Scientist: The target is a Uma2 family endonuclease from Hydrogenophaga sp.

Target sequence: MSLPLPNTPLTAAEYLEWEATQETRSEFINGQVYAMAGGTLAHNAATLATGASLRQHLKGGPCRAFVSDVRVRVQASNSFFYPDVVVACQPTELADPQSMALAEPKVIVEVLSPSTAAFDRGGKFAHYRLLDSLQEYVLIDPDTAQVDVFRRNAANRWELFPSMGASASVELASVELASVGWVGVVADLLE

Starting minibinder: GSESREYARQAVEIAEEILENADGDDDELRDLIEELIEVAERVLETVDDPGSQEIQKLRRLVERLRKALEAGKPNPNMMNVVKAIRNILQ

Backbone model:
């Protein structure tokens, strides 16, 4: 059973109390609450394939991959999101299996849909860039089969690495996540 | 030129053998991966346009494969790198 939306803007604590009473998850942006869109089979498949590939790659190391239901806190903008895939590497965050939130993700992956693509590329990324821990932000477009990686460099700027160059076939493209030493073949991520 | 295309064809054949035998013996896979690296390096040494985006990507992938093999046994991420190299060179 859902409770009415409380008065906004909310503090983070007020939002977490409210969301705990809800049957569905929301996004919380600068004190305001927004409904999350549902995903397609293509969206779910890309999330699963990417998460599974990262999980297998990360075994035995200090980092773990999570999908869908892990909340990411962006303190500086008073925001909470549920990225499609998150990689976290901080031992203190990973020590408590009862935790439902991360504040120091190393990698965030969003699988695009037509209704969310503009926000994921612009406004949402602007919030994620406030996370000092974040090294790579990945956008997977299952409709075009393109994967874009934004990577933080040594000068603390963000560089774009698209999955294919101007002359390469989209079906043959690959994506690199330098921060975790991972390579994915785009076609495999979209199965 | 023609020399780099010949090496590229050889590299694709080796990559396909690696991928067909990905569940095979680690020592045999290691040998094949080392051979792929050597042949792919010959592609990099003989291309006419070493500054192209595709060649720069190939260089990064070959270096990543070399570092990964030095750090441990063949694994699924190395198979992804092998696939990526094959795809560039096809």
């Amino acid at each position: 059973m859902s409770l009415p939306l409380p008065n906004t803007p909310l503090t983070a604590a007020e939002y977490l109390e409210w969301e705990a009473t809800q049957e569905t998850r929301s996004e919380f942006i600068n004190g305001q609450v927004y409904a999350m869109a549902g995903g397609t089979l293509a969206h779910n498949a890309a999330t699963l394939a990417t998460g599974a590939s990262l999980r297998q790659h990360l075994k035995g190391g200090p980092c773990r991959a999570f999908v869908s239901d892990v909340r990411v806190r962006v303190q500086a903008s008073n925001s909470f999101f549920y990225p499609d895939v998150v990689v976290a590497c901080q031992p203190t965050e990973l020590a408590d299996p009862q935790s439902m939130a991360l504040a120091e993700p190393k990698v965030i992956v969003e699988v695009l849909s037509p209704s969310t693509a503009a926000f994921d590329r612009g406004g949402k990324f602007a919030h994620y860039r406030l996370l000092d821990s974040l090294q790579e932000y990945v956008l997977i477009d299952p409709d075009t089969a393109q994967v874009d990686v934004f990577r933080r460099n040594a000068a603390n700027r963000w560089e774009l690495f698209p999955s294919m160059g101007a002359s390469a076939s989209v079906e043959l493209a690959s994506v690199e996540l330098a921060s975790v030493g991972w390579v994915g073949v785009v076609a495999d991520l979209l199965e | 030129g023609s020399e780099s295309r010949e090496y590229a064809r050889q590299a694709v054949e080796i990559a396909e053998e690696i991928l067909e035998n990905a569940d095979g013996d680690d020592d045999e896979l290691r040998d094949l991966i080392e051979e792929l690296i050597e042949v792919a390096e010959r592609v990099l040494e003989t291309v006419d346009d070493p500054g192209s985006q595709e060649i720069q990507k190939l260089r990064r992938l070959v270096e990543r494969l070399r570092k990964a093999l030095e750090a441990g046994k063949p694994n699924p991420n190395m198979m992804n790198v092998v696939k990526a190299i094959r795809n560039i060179l096809q």

Colleague: All structures and outcomes here are computed predictions, and none comes from an assay.

Scientist: The first round is Asn80Gln, in binder helix 4. Asn80 rests against target Val183 and hydrogen-bonds to its backbone. How does the swap change binding?

Colleague: It erodes predicted binding severely, and the variant has no reliable placement on the target. Glutamine keeps the amide but adds a carbon, so it probably overshoots the backbone of that target strand.

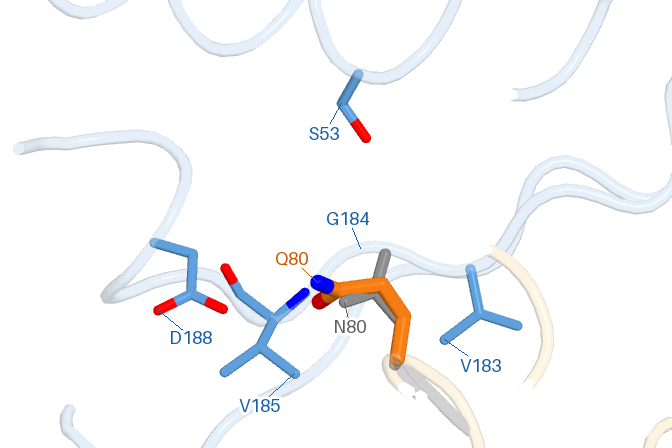
Asn80Gln is overlaid on the earlier pose near target Val183 and Gly184, with the old side chain gray, the new one orange and target residues blue. These views use one predicted model apiece and draw its polar contacts as dashes; the description keeps to bonds found in a majority of the models.

Scientist: Next is Gln53Asn/Asn87Tyr. Binder Gln53, in helix 3, has no steady contact, while Asn87, in helix 4, touches target Leu172 and hydrogen-bonds to its backbone. Could the pair boost binding?

Colleague: No, predicted binding drops sharply, leaving the pose uncertain. Losing the Asn87 hydrogen bond to a bulky ring is a plausible cause, but the two swaps can't be judged separately.

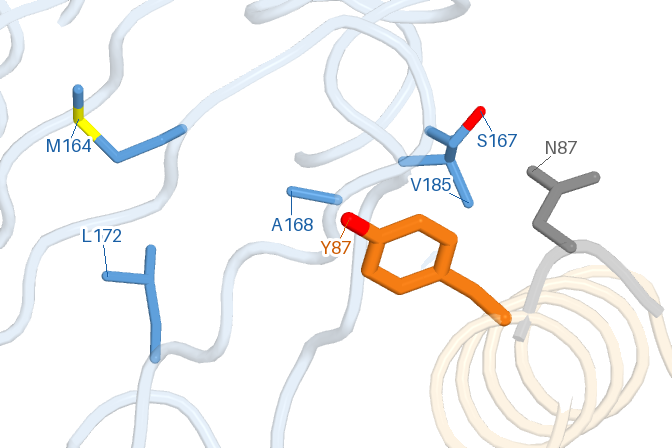
Asn87Tyr is shown with target Met164, Leu172 and Val185.

Scientist: Binder Asn77, in helix 4, lies against target His57 and Trp182 and hydrogen-bonds to the backbone of Gly181 and Val183. Is the Asn77Tyr version a better binder than the working design?

Colleague: No, it's predicted to be far poorer, with no convincing docked arrangement. Aromatic neighbors might seem to invite tyrosine, but its ring probably can't reproduce the small amide's backbone bonds.

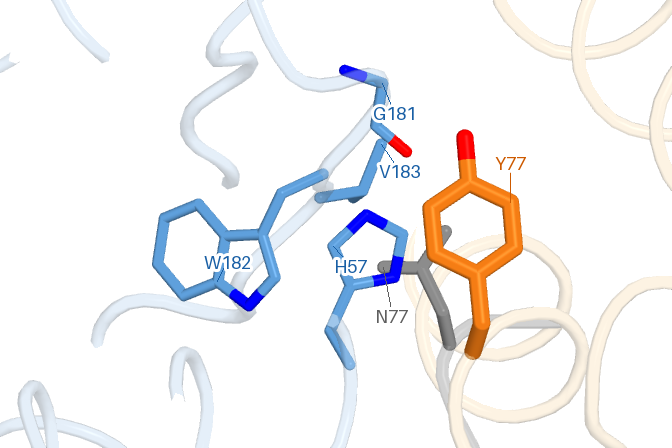
Asn77Tyr is overlaid on the earlier pose beside target His57, Gly181, Trp182 and Val183.

Scientist: Asn77Gln keeps an amide where asparagine bonds to target Gly181 and Val183. Is that an improvement or a liability?

Colleague: It's a large predicted liability, and the binder's position is again unresolved. Taken with tyrosine, this suggests the site needs asparagine's short reach as well as its chemistry.

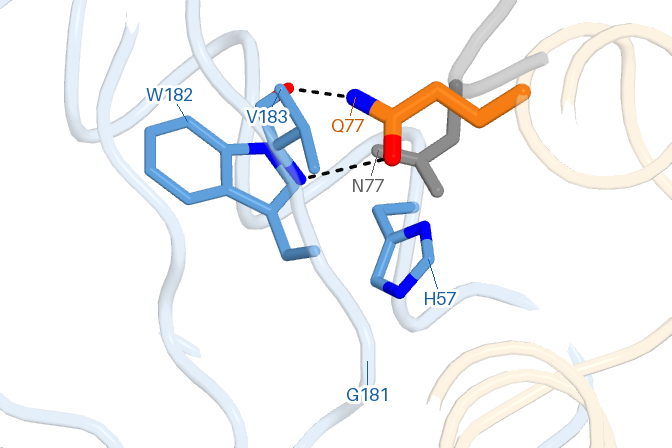
Asn77Gln is shown with target His57, Gly181, Trp182 and Val183.

Scientist: Binder Ala84, in helix 4, only grazes target Ser174, Val183 and Val185. Would you expect Ala84Met to help the binder engage?

Colleague: No, it should hinder engagement greatly, and no dependable pose emerges. Light contact needn't mean spare room. Alanine may be what lets the helix approach the target's strands closely.

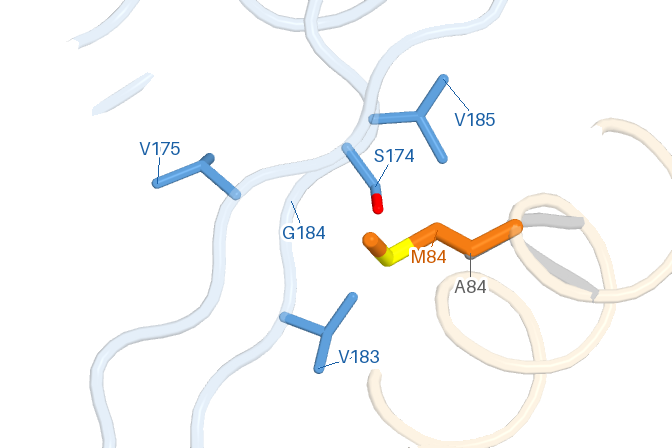
Ala84Met is overlaid on the earlier pose near target Ser174, Val183 and Val185.

Scientist: And how does Ala84Ile, a shorter, branched replacement for that lightly touching alanine, change binding?

Colleague: It also erodes predicted binding heavily, with no clear docking. Flexible and branched hydrophobic side chains both fare badly, which points to a shortage of space.

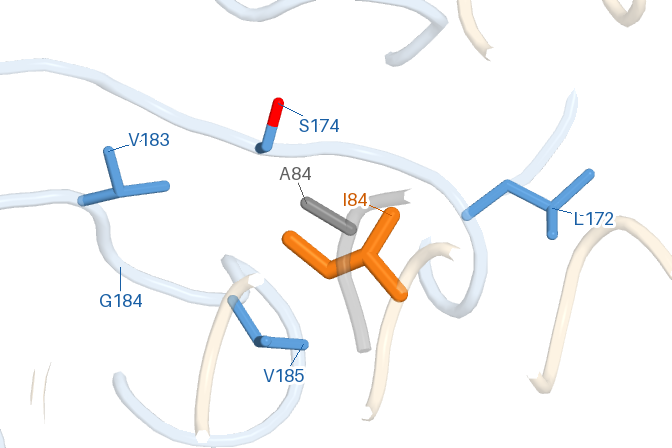
Ala84Ile is shown with target Leu172, Ser174, Val183 and Val185.

Scientist: Binder Leu61, in helix 3, sits against target Glu176 and Val183. Could Leu61Lys boost binding?

Colleague: No, it likely reduces binding a great deal, and the modelled pose can't be trusted. Lysine could in principle pair with the glutamate, but it probably puts a charge where nonpolar packing is needed. The working design is still the starting sequence.

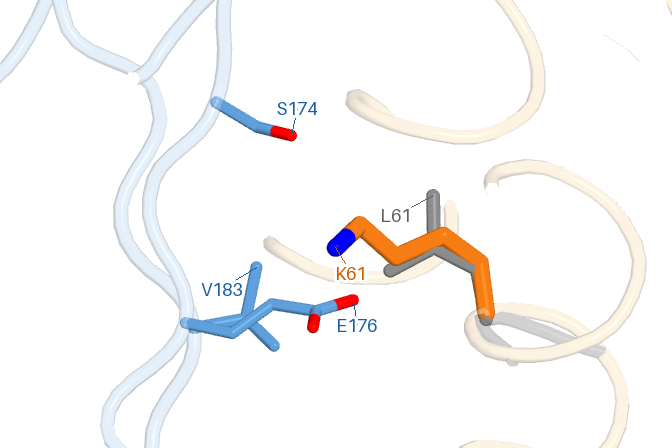
Leu61Lys is overlaid on the earlier pose near target Ser174, Glu176 and Val183.

Scientist: Binder Lys57, in helix 3, hydrogen-bonds to the backbone of target Ser163 and Ser174. Is the Lys57Leu version a better binder?

Colleague: Yes, it's the better binder by prediction, and it becomes the working design. Leucine gives up those bonds and nestles against target Met164. Packing on this loop methionine may be worth more than hydrogen bonds from a flexible, charged side chain that is costly to pull out of water.

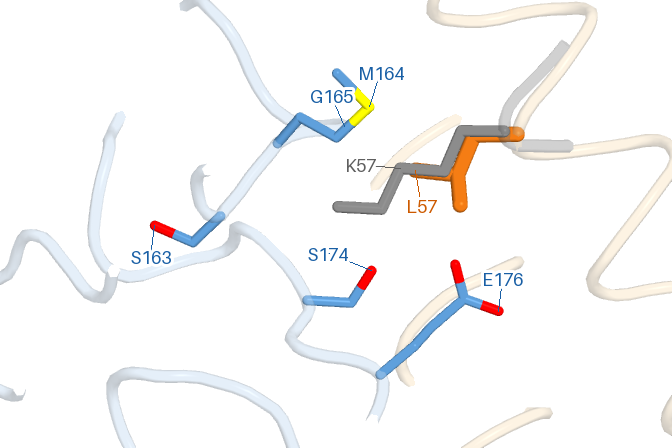
Lys57Leu is shown with target Ser163, Met164, Gly165 and Ser174.

Scientist: In that design, binder Leu57 touches target Met164 and Leu61 touches Val183. Does Leu57Gly/Leu61Gly improve binding, or is it a liability?

Colleague: It's a major predicted liability, with no settled complex, so both leucines stay. Glycines remove the packing surfaces and may loosen helix 3, though this round can't say which position matters more.

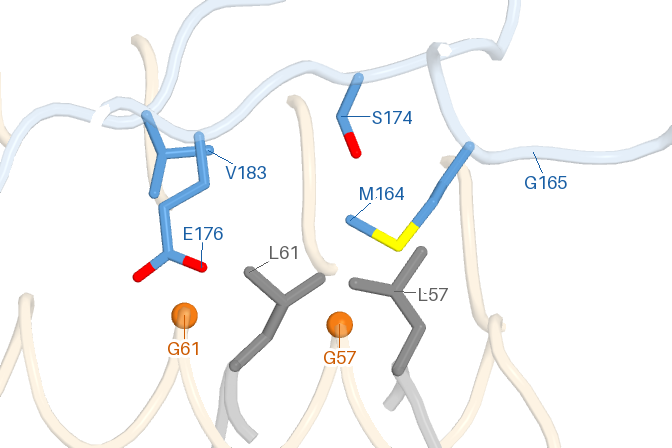
Leu57Gly/Leu61Gly is shown with target Met164, Glu176 and Val183.

Scientist: Binder Asn80 still touches target Val183 and bonds to its backbone. Would you expect Asn80Ser to help?

Colleague: No, it should hinder engagement badly, and the binder finds no definite seat. Serine can hydrogen-bond but probably falls short. With glutamine also faring poorly, the geometry here looks exacting.

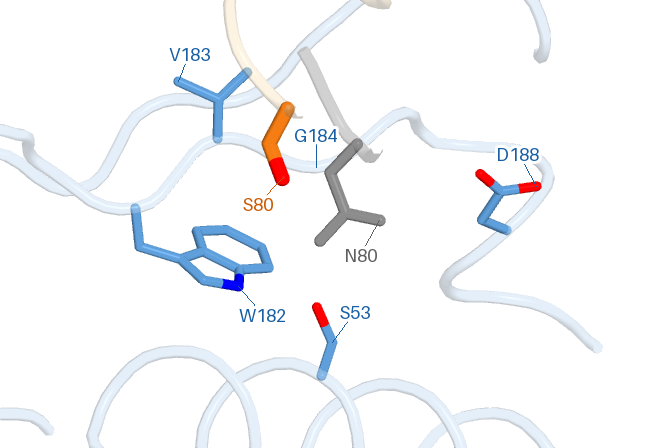
Asn80Ser is shown with target Trp182, Val183 and Gly184.

Scientist: Binder Val81, in helix 4, also leans on target Val183. What does Val81Phe do to binding?

Colleague: It erodes predicted binding steeply, leaving the docking in doubt. The ring is probably too large and may push the nearby binder asparagines away from their backbone partners.

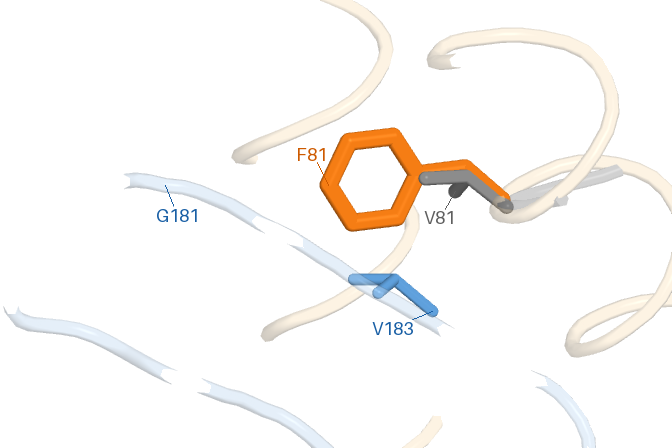
Val81Phe is overlaid on the earlier pose beside target Gly181 and Val183.

Scientist: Binder Arg64, in helix 3, touches target Val183 and, in the working design, forms a salt bridge with Glu176. Could Arg64Ile boost binding?

Colleague: Yes, it likely boosts binding, and it joins Leu57 in the working design. The salt bridge goes, but isoleucine fits against both Glu176 and Val183. A compact nonpolar side chain may cover that patch better than a mobile arginine.

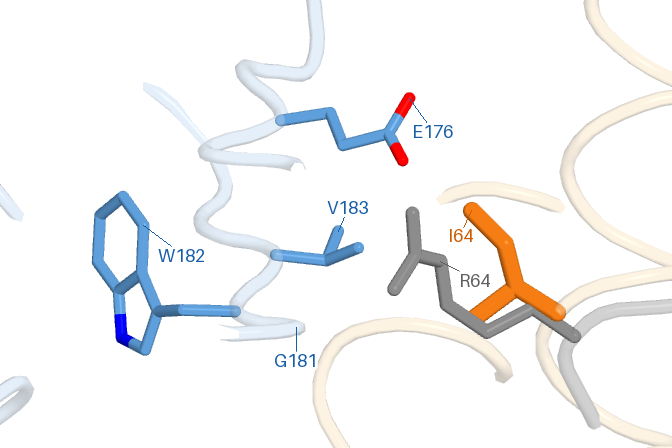
Arg64Ile is shown with target Glu176, Trp182 and Val183.

Scientist: Binder Gln53 now contacts target Met164. Is the Gln53Phe version a better binder than the working design?

Colleague: No, it's far poorer in the prediction, with no credible pose. Phenylalanine often pairs well with methionine, so the contacts don't explain this result.

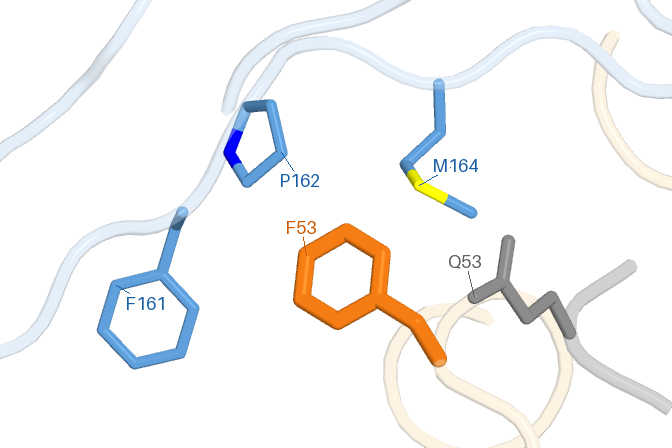
Gln53Phe is shown with target Phe161, Pro162 and Met164.

Scientist: Binder Asn80 retains its hydrogen bond to the target's Val183 backbone. Is Asn80Glu an improvement or a liability?

Colleague: It's a severe predicted liability, and the placement becomes unreliable. Glutamate has glutamine's extra length and can't donate a hydrogen bond. Its charge may also sit badly near target Asp188.

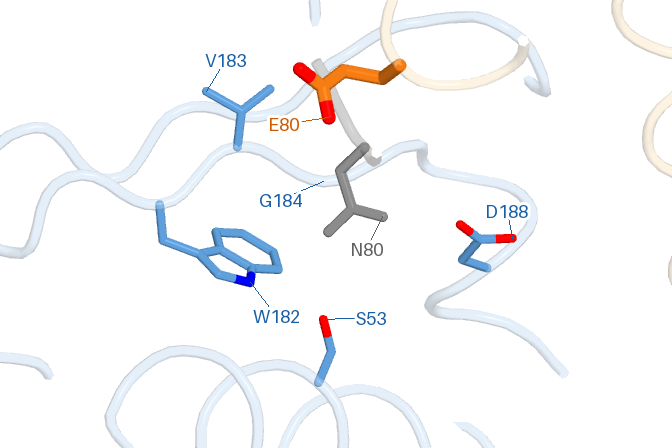
Asn80Glu is shown with target Val183, Gly184 and Asp188.

Scientist: Would you expect Asn80His, in place of that same backbone-bonded asparagine, to help engagement?

Colleague: No, it should hinder it strongly, with no well-defined complex. Histidine can donate and accept hydrogen bonds, but its ring probably can't present them as the amide does.

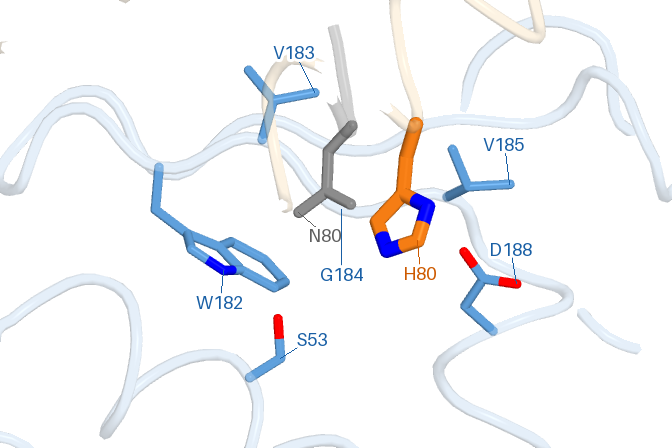
Asn80His is shown with target Trp182, Val183, Gly184 and Val185.

Scientist: Binder Ile64 lies against target Glu176 and Val183, and Asn80 bonds to the Val183 backbone. How does Ile64Leu/Asn80Phe change binding?

Colleague: It erodes predicted binding drastically, and the pose is indeterminate. Phenylalanine can't make that side-chain hydrogen bond, and every other Asn80 replacement fares badly, so it is the likelier cause. Leucine at 64 can't be judged from this pair, and the working design keeps Ile64 and Asn80.

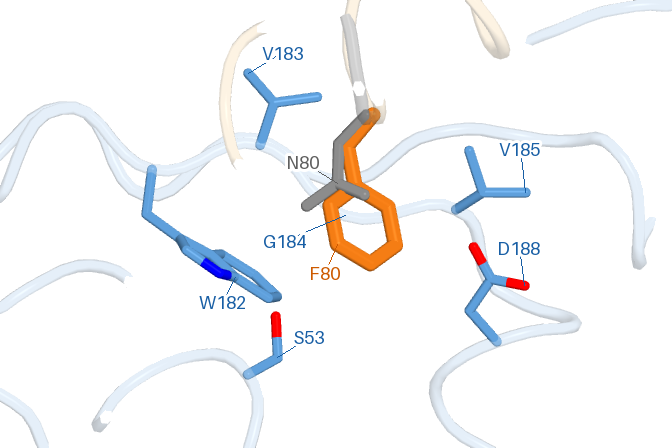
Asn80Phe is overlaid on the earlier pose near target Trp182, Val183 and Val185.

Scientist: Binder Arg5, in helix 1, has no steady target contact, and Leu57 rests on target Met164. Could Arg5Glu/Leu57Gln boost binding?

Colleague: Yes, it likely boosts binding, and both swaps are carried forward. Gln57 keeps the Met164 contact and adds a hydrogen bond to the backbone of target Gly165, while Glu5 makes no steady contact. Elsewhere, binder Leu61 now meets Met164, Asn80 regains its packing against Val183, and Ile88 reaches Gly165, though Gln53 leaves Met164. Combining packing with a backbone bond may explain the gain, but neither swap is tested alone.

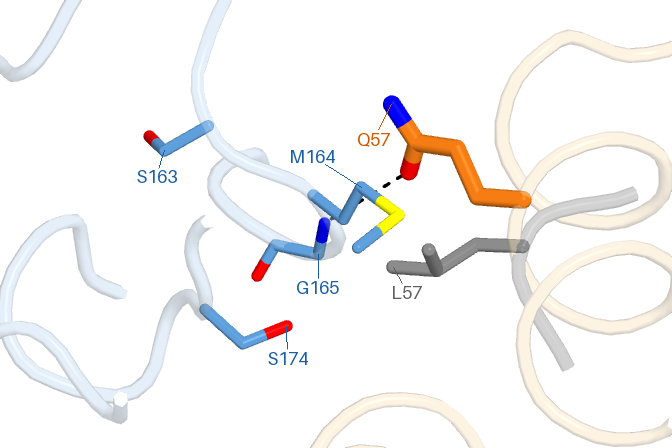
Leu57Gln is shown with target Ser163, Met164, Gly165 and Ser174.

Scientist: Which design comes out best overall?

Colleague: The one carrying Arg5Glu/Lys57Gln/Arg64Ile relative to the start. It is predicted to bind far better than the starting design, with a confidently modelled interface.

Final sequence: GSESEEYARQAVEIAEEILENADGDDDELRDLIEELIEVAERVLETVDDPGSQEIQQLRRLVEILRKALEAGKPNPNMMNVVKAIRNILQ

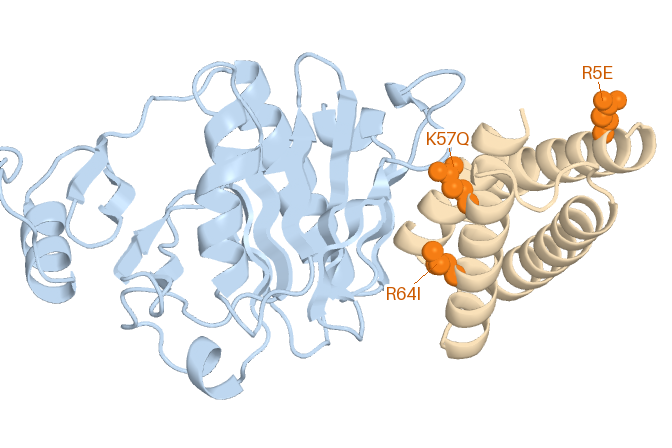
The final complex has the target in pale blue, the binder in pale orange and the side chains that differ from the start as orange spheres.

Scientist: So what does this target want from a binder?

Colleague: The predictions favor short amides on binder helix 4 that hydrogen-bond to the target's backbone: Asn77 to Gly181 and Val183, Asn80 to Val183, and Asn87 to Leu172. The evidence is strongest at 77 and 80, since Asn87 is changed only in a pair. They also favor keeping Val81 and Ala84 small, probably so the helix can lie close.

On binder helix 3, they favor an uncharged side chain at 57 that reaches target Met164, either leucine or the final design's glutamine, which also bonds to Gly165. Nonpolar Leu61 and Ile64 suit the surface spanning target Met164, Glu176 and Val183. The final model also has salt bridges from binder Arg60 to target Glu176 and from binder Lys83 to target Asp188, though no round tests them.

The predictions argue against replacing the backbone-bonded asparagines, even with glutamine, and against extra bulk at binder 81 or 84, phenylalanine at 53, lysine at 61, or glycines at 57 and 61 together.